The target is a PIN domain-containing protein from Candidatus Gottesmanbacteria.

Target sequence: MALYVLDSFALLAFLQKESGSGRVNDLLEKARKKQATVLFSEISLGEVYYILIRALGLEEANVMLAHILALPMTMTPVVRDSVLMAAQYKARGAISYADCFVVALAVAEHATVVTGDREFTAFEKDVDILWIDAP

Starting nanobody, numbered sequentially along the chain: QVQLQESGGGLVQSGGSLRLSCAASRNTSNPIYTGWYRQAPGNQRELVASIFATGATNYVDSVKGRFTISRDIAENTVYLQMNSLNPEDTAVYYCKGVLLYRDGSEDYWGKGTQVTVSS

Co-folded model of the target and the binder:
């Protein structure tokens, strides 16, 4: 059973049907059929949520949140070990703290990161990456 | 750049129907949010109906049951079906799209289309 971790970039691309989002759609359909597992960190959930609030306001952001929570993803709670691991990755460079949680989760679960965010090139030696946009 | 084109406005008698269209001039990313707004003379622009990329919809009370917002993903077009029109629906109708990025958002508006409902 293949394990994947979406970052916030991948989820937003799927929700907006951006170029490369077909790979995210395929993974979510496999997860619905229990042929893959798609993980999503609650830190990434929080990131998407505040982006939605800024753009649309709280009421409309909550409508989208309900839809996101219904997707066939496994929400991963934050525990101390994951915080400390993410912090070590954050100390290495100028990647966002939320993305460091994505890397930490992927390492801990031996999962492939699904993203189009070029910041993840800094972690190609740490995790496998499935890119969702054209190079 | 994204350009929005509204169409379908015009003059209609009270009780009549119109269908407004909001099309992107290019086949681009779907907005996370598309909204129809209207502005009558002397009033502020107000939300009428909205649709999310997920398909979820929202309506203001004054149009519930009379207006329907829908989306054709293949044509990258959002529609507003307006039934049982009354003179209070007379306004310029604007389409707004919102795109999200990890570091911000981009709003864009159409130029508007006039809807006039005669008694």
């Amino acid at each position: 059973m293949a394990l994947y971790v979406l970052d916030s970039f991948a989820l937003l691309a799927f929700l907006q049907k951006e170029s490369g989002s077909g790979r995210v759609n395929d993974l979510l359909e496999k997860a619905r059929k229990k042929q893959a597992t798609v993980l999503f960190s609650e830190i990434s959930l929080g990131e998407v949520y505040y982006i939605l609030i800024r753009a649309l306001g709280l009421e409309e952001a909550n409508v989208m949140l309900a839809h996101i929570l219904a997707l066939p993803m496994t929400m991963t709670p934050v525990v101390r070990d994951s915080v400390l691991m993410a912090a070590q990755y954050k100390a290495r460079g100028a990647i966002s703290y939320a993305d460091c949680f994505v890397v930490a989760l992927a390492v801990a679960e031996h999962a492939t990161v699904v993203t189009g965010d070029r910041e993840f090139t800094a972690f190609e030696k740490d995790v496998d990456i499935l890119w969702i946009d054209a190079p | 750049q994204v350009q929005l084109q509204e169409s379908g406005g015009g003059l209609v008698q009270s009780g009549g129907s119109l269908r407004l269209s909001c099309a992107a001039s290019r086949n681009t990313s779907n907005p996370i949010y598309t909204g129809w707004y209207r502005q009558a003379p002397g009033n502020q622009r107000e939300l009428v109906a909205s649709i999310f990329a997920t398909g979820a919809t929202n309506y203001v009370d004054s149009v519930k049951g009379r207006f329907t917002i829908s989306r054709d993903i293949a044509e990258n077009t959002v529609y507003l079906q307006m039934n049982s029109l009354n003179p209070e629906d007379t306004a310029v109708y604007y389409c707004k799209g919102v795109l999200l990025y990890r570091d911000g958002s981009e709003d864009y508006w159409g130029k508007g289309t006039q809807v006039t409902v005669s008694s």

All structures and binding outcomes here are computed predictions, and none has been measured in an assay.

The first mutant changes Pro31 to Leu in the nanobody's CDR1, where the proline has no lasting contact with the target. The mutation makes for a better predicted binder and is carried forward. Leu31 makes no steady contact either, but the interface shifts. Tyr33 gains a hydrogen bond to target Glu60, and Thr54 and Asn58 settle against target Leu15 and Val63, while Asn30, Ile32 and Leu100 each lose a contact. Removing the rigid proline probably lets the loop sit differently.

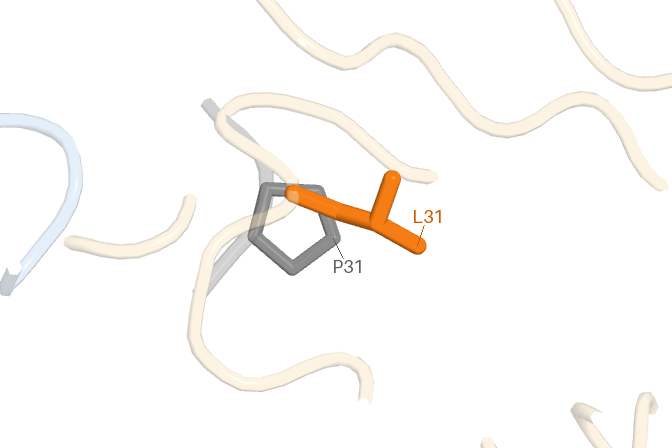
Pro31 to Leu, with the old side chain gray and the new one orange; target residues, blue in these close-ups, are too distant to appear here. Only one of the repeated predictions is pictured each time, with dashes for its possible hydrogen bonds; the discussion ignores those that don't recur across predictions.

Ser29 to Glu in CDR1 is paired with Ser50 to His in CDR2. Ser29 only grazes target Gln16 and Lys17, while Ser50 hydrogen-bonds to target Glu60. The pair gives a predicted loss of affinity against the best design so far. Glu29 stays peripheral, His50 merely brushes target Glu60 and Val63, and Phe52 and Asn58 also lose their hold on Glu60. The bulkier histidine may disrupt this polar site, though the two mutations are not separated.

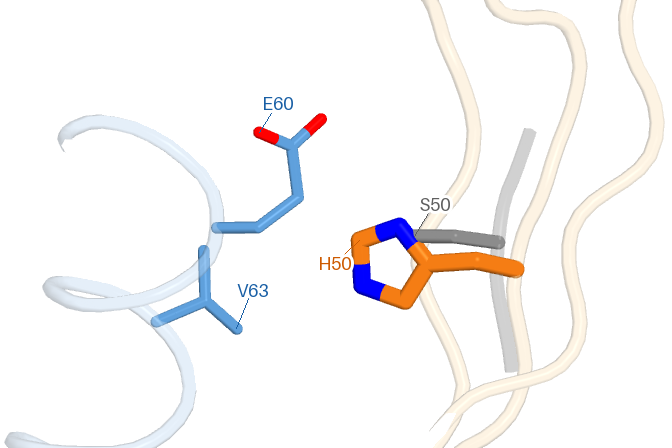
Ser50 to His, with target Glu60 and Val63.

Another mutant combines Ile32 to Gln in CDR1 with Ser50 to Asn. Ile32 rests against target Gln16 and Met64, and Ser50 has its bond to target Glu60. The effect on predicted binding is a large reduction. The model cannot place this mutant reliably, so its contacts are unknown. Losing a hydrophobic side chain, disturbing the Glu60 bond, or both could be responsible.

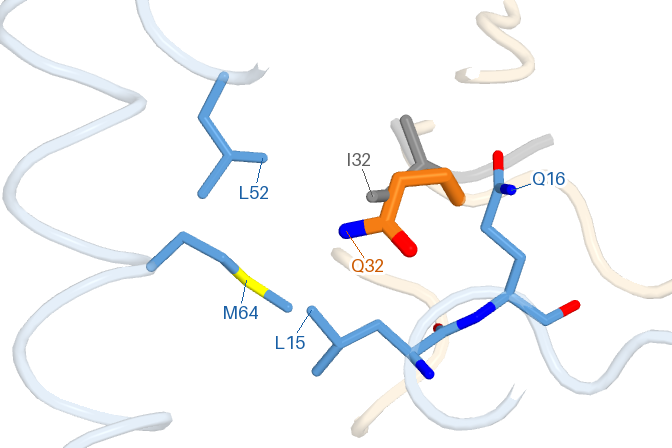
Ile32 to Gln, with target Leu15, Gln16, Leu52 and Met64.

Ala53 in CDR2 lies against target Gln16. Changing Ala53 to Pro makes for a worse predicted binder. The proline sits only loosely by target Leu15, Lys17 and Met64. Ile32 and Leu100 regain contacts, but Tyr33 loses its bond to target Glu60 and Thr54 leaves target Leu15. This spot may be too tight to take the ring without displacing its neighbors.

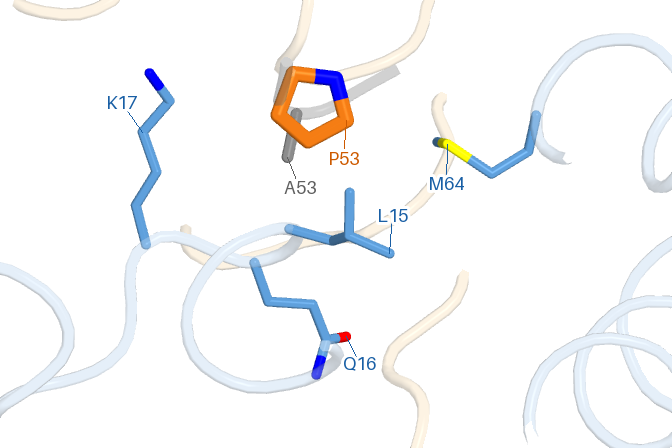
Ala53 to Pro, with target Leu15, Gln16, Lys17 and Met64.

Ile32 to Leu, made alone, reshapes the side chain that touches target Gln16 and Met64. Affinity is predicted to rise, and Leu32 joins Leu31 in the best design so far. The leucine lies against target Leu15, Gln16 and Leu56 and adds a backbone hydrogen bond to Gln16. It is just as hydrophobic as isoleucine but branches farther from the backbone, which likely fits these helical surfaces better.

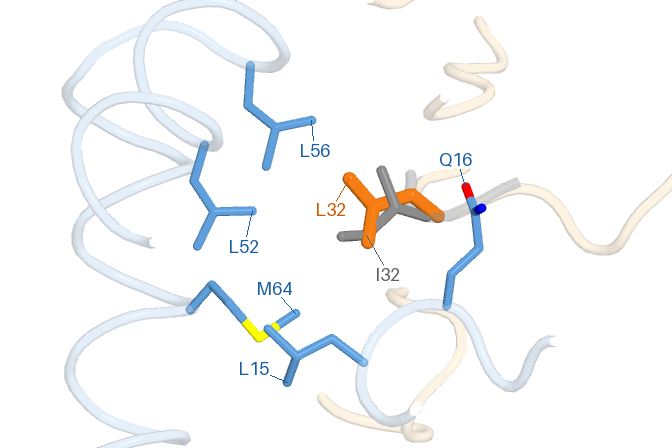
Ile32 to Leu, with target Leu15, Gln16, Leu52, Leu56 and Met64.

Val98 in CDR3 contacts target Ala55 and Leu56. The effect of Val98 to Phe on modelled binding is a large reduction. The ring touches the same two residues, and Lys96 gains a hydrogen bond to the backbone of target Ala55. However, Leu32, Thr54 and Ser105 come away from target Leu56, Leu15 and Ala55, respectively. The extra bulk seems to prop the interface apart.

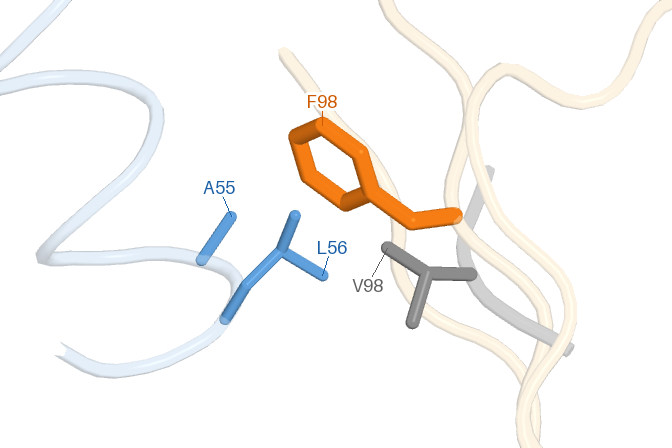
Val98 to Phe, with target Ala55 and Leu56.

Asn30 in CDR1 is only in glancing contact with target Gln16 and Lys17. Asn30 to Ser leaves predicted binding about the same and is not kept. Serine skims the same residues, suggesting that this edge position accepts either small polar side chain.

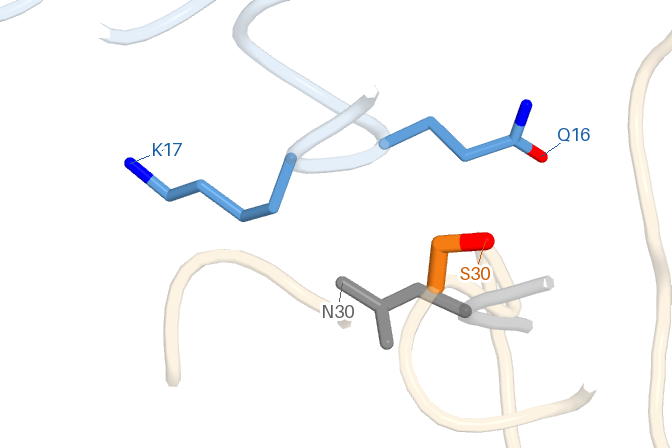
Asn30 to Ser, with target Gln16 and Lys17.

Ala53 to Trp replaces the methyl group beside target Gln16 with a double ring. The mutant shows a large loss of predicted affinity. Trp53 spreads over target Leu15, Gln16 and Lys17, and Arg102 in CDR3 gains a hydrogen bond to target Ser8 and a salt bridge to target Glu47. Yet Leu32 leaves target Leu56 and Thr54 leaves target Leu15. As with proline, a larger residue appears to cost its neighbors their fit.

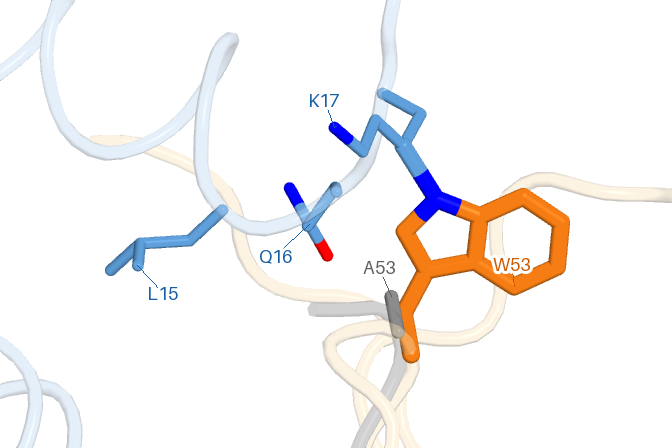
Ala53 to Trp, with target Leu15, Gln16 and Lys17.

Phe52 in CDR2 covers target Leu56, Glu60, Val63 and Met64. The effect of Phe52 to Pro is a steep drop in computed binding. Of those contacts, proline keeps only Met64, and a new hydrogen bond from Thr54 to the backbone of target Leu15 does not compensate. The aromatic ring probably supplies a broad surface that proline cannot match.

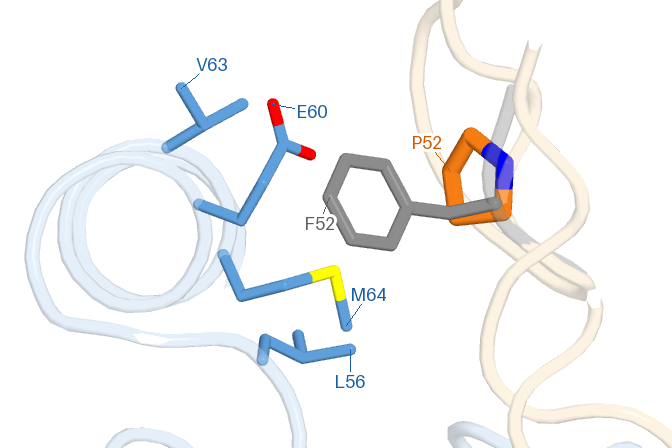
Phe52 to Pro, with target Leu56, Glu60, Val63 and Met64.

Phe52 to Tyr alters the same ring, together with Asn58 to Thr at a CDR2 position touching target Val63. The pair makes for an essentially unchanged predicted binder and is not adopted. Both new residues keep their predecessors' contacts. In CDR1, Asn30 engages target Leu15 and Gln16, Leu32 trades those two for target Leu52, and Tyr33 packs less against target Glu60. Either aromatic ring seems to serve at position 52, although the mutations could offset each other.

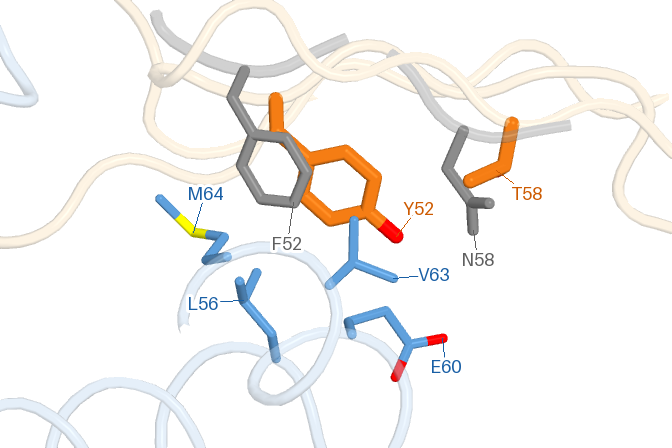
Phe52 to Tyr and Asn58 to Thr, with target Leu56, Glu60, Val63 and Met64.

Tyr33 in CDR1 leans on target Leu56 and Glu60 and hydrogen-bonds to the latter. Tyr33 to Ile brings a predicted loss of affinity. Isoleucine still touches Glu60 but has no hydroxyl to bond with it and no longer reaches Leu56. Phe52 also slips off Glu60. Tyrosine likely suits this mixed surface by offering both a ring and a hydrogen bond donor.

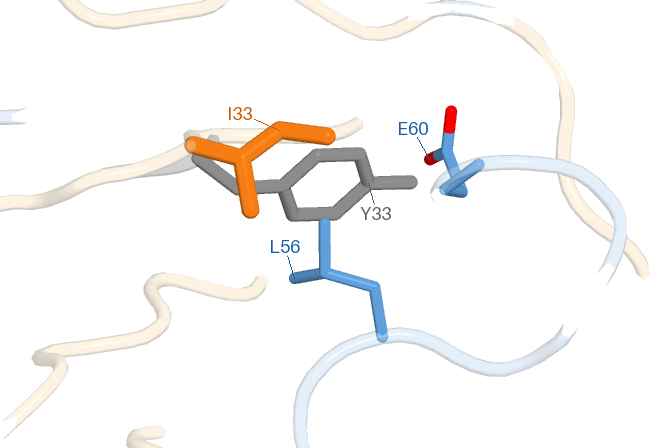
Tyr33 to Ile, with target Leu56 and Glu60.

Thr54 in CDR2 sits against target Leu15. The effect of Thr54 to Ser on predicted binding is a reduction. Serine hardly reaches target Leu15 or Lys17, and Leu32 loses target Leu56, even as Arg102 forms salt bridges with target Glu47, Asp99 and Asp117. Serine lacks threonine's methyl group, which points to nonpolar contact as what matters here.

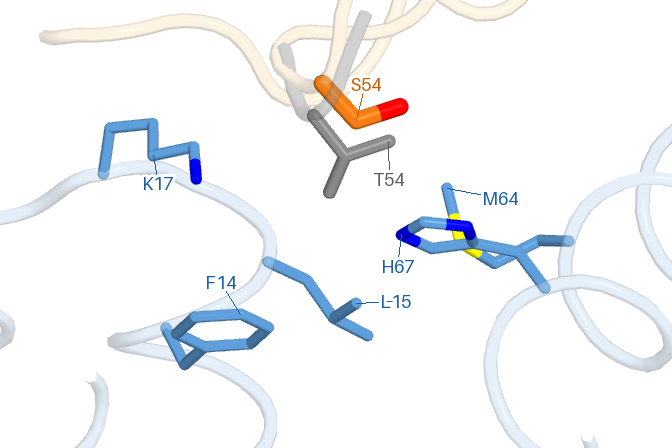
Thr54 to Ser, with target Phe14, Leu15, Lys17, Met64 and His67.

Leu100 in CDR3 touches target Ile51 and makes a backbone hydrogen bond to target Gln16. Leu100 to Gln makes for a worse predicted binder. Glutamine keeps both interactions, so the contacts do not explain the result. A polar amide may simply be a poorer partner for Ile51.

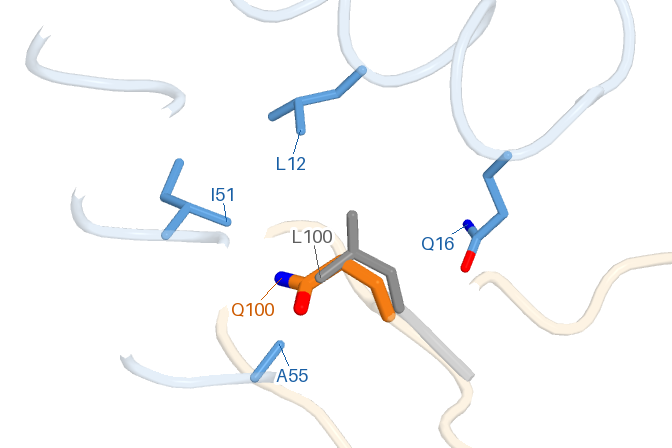
Leu100 to Gln, with target Leu12, Gln16, Ile51 and Ala55.

Ala53 to Val puts a branched side chain where alanine meets target Gln16. Predicted affinity falls sharply. Valine contacts target Lys17 instead, and despite some new contacts elsewhere, Leu32, Thr54 and Ser105 lose target Leu56, Leu15 and Ala55. Proline, tryptophan and valine all pull Thr54 off Leu15, suggesting little room for anything beyond alanine.

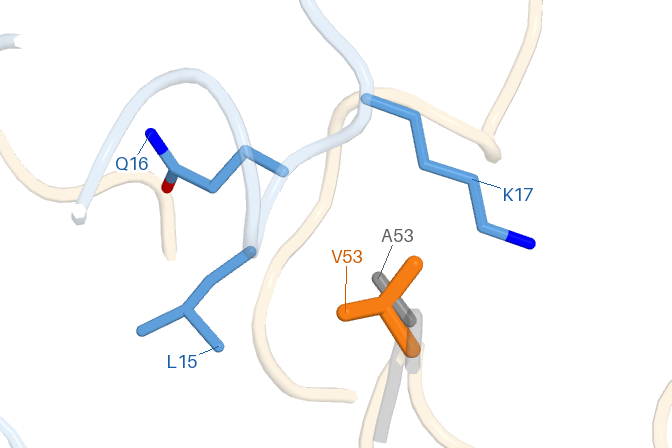
Ala53 to Val, with target Leu15, Gln16 and Lys17.

Asn30 to Thr comes with Tyr33 to Glu. Asn30 skims target Gln16 and Lys17, while Tyr33 contacts target Leu56 and bonds to target Glu60. Their joint effect on computed binding is a reduction. Thr30 remains marginal, and Glu33 keeps Leu56 but places a negative charge beside Glu60. Repulsion replacing a hydrogen bond is the likelier cause, though neither mutation is tested alone.

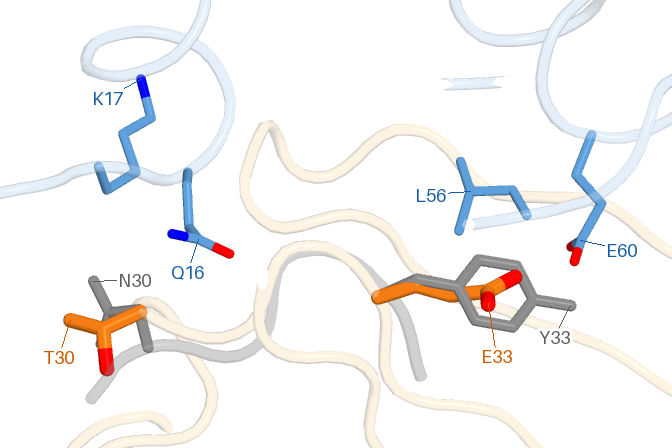
Tyr33 to Glu and Asn30 to Thr, with target Gln16, Lys17, Leu56 and Glu60.

Leu100 to Pro changes the residue that meets target Ile51 and bonds through its backbone to target Gln16. This makes for a worse predicted binder. The bond survives, but proline lies against Gln16 instead of Ile51. Arg102 picks up target Ile51 and Glu47, while Leu32 loses target Leu56. Together with the glutamine mutant, this suggests that the position needs leucine's reach as well as its nonpolar character.

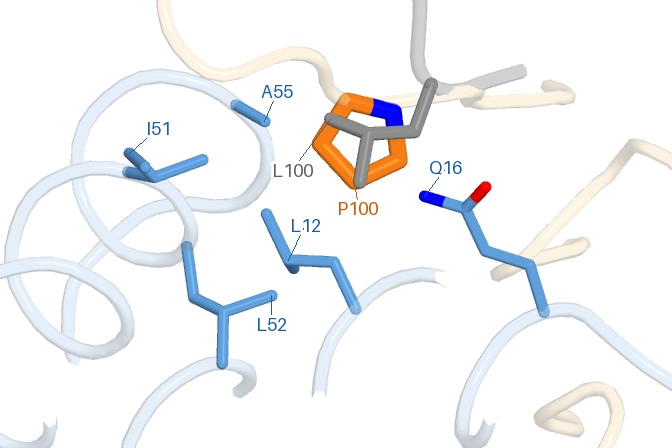
Leu100 to Pro, with target Leu12, Gln16, Ile51, Leu52 and Ala55.

Thr54 to Asp introduces a charge at the contact with target Leu15. The mutant shows a predicted loss of affinity. Aspartate only brushes target Leu15, Lys17, Met64 and His67. Leu32 again loses target Leu56, and Arg102 gains a salt bridge to target Asp117. A carboxylate is probably ill suited to this largely nonpolar patch.

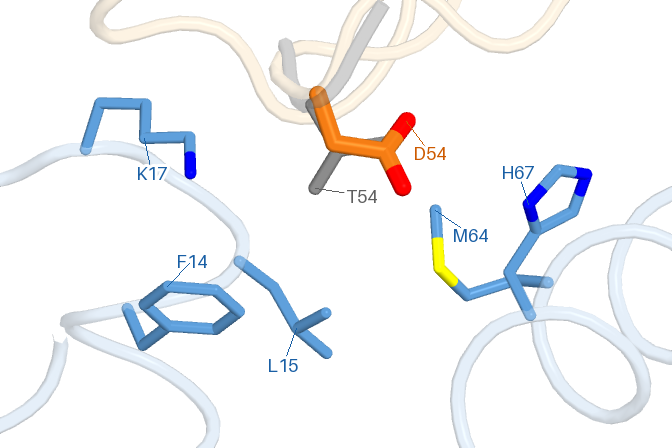
Thr54 to Asp, with target Phe14, Leu15, Lys17, Met64 and His67.

Thr54 to Val is combined with Asp103 to Arg in CDR3. Thr54 touches target Leu15, whereas Asp103 has no persistent target contact. The effect on predicted binding is an improvement, and both mutations are kept. Valine, shaped like threonine with a methyl in place of the hydroxyl, nestles against target Phe14, Leu15, Met64 and His67. Arg103 makes no lasting contact. Better hydrophobic packing would agree with the serine and aspartate results, but the charge reversal may also contribute.

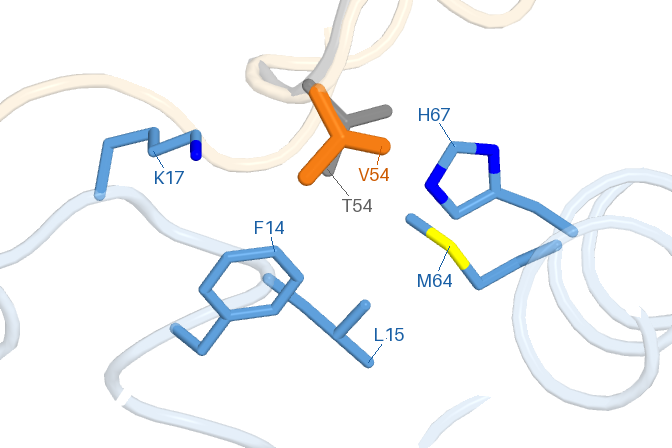
Thr54 to Val, with target Phe14, Leu15, Lys17, Met64 and His67.

The best design overall carries Pro31 to Leu, Ile32 to Leu, Thr54 to Val and Asp103 to Arg. It is predicted to bind far better than the starting nanobody, and its interface is modelled with confidence.

Final sequence: QVQLQESGGGLVQSGGSLRLSCAASRNTSNLLYTGWYRQAPGNQRELVASIFAVGATNYVDSVKGRFTISRDIAENTVYLQMNSLNPEDTAVYYCKGVLLYRRGSEDYWGKGTQVTVSS

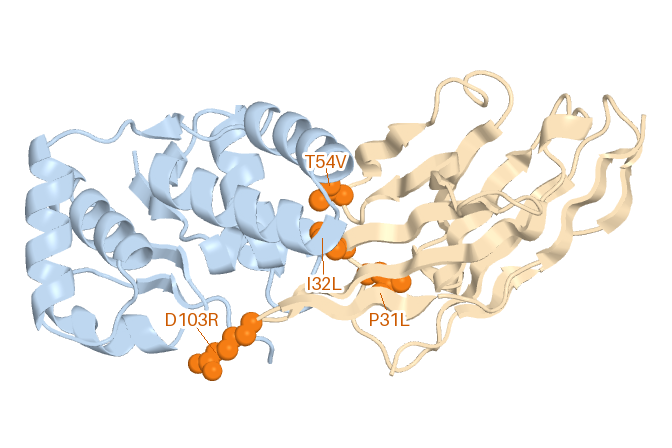
The whole final complex, with the target pale blue, the nanobody pale orange and the side chains that differ from the start as orange spheres.

Against this target, the predictions favor closely fitted hydrophobic side chains on its helical surface. On the nanobody, that means leucine at 32 against target Leu15, Gln16 and Leu56, an aromatic ring at 52 across target Leu56, Glu60, Val63 and Met64, and leucine at 100 beside target Ile51. Valine at 54 appears to suit the patch around target Leu15. Positions 53 and 98 do best staying small, as alanine and valine, and leucine is preferred to proline at 31 despite making no steady contact.

The main polar anchors are target Glu60, which takes hydrogen bonds from Tyr33, Ser50 and Asn58, and target Gln16, which bonds to the backbone of Leu100. The predictions argue against an acidic residue near Glu60, extra bulk at 53 or 98, proline at 52, 53 or 100, and more polar replacements at 54 or 100. Added salt bridges from Arg102 never rescue a mutant that loses the packing of Leu32 on target Leu56, so preserving the hydrophobic fit appears to come first.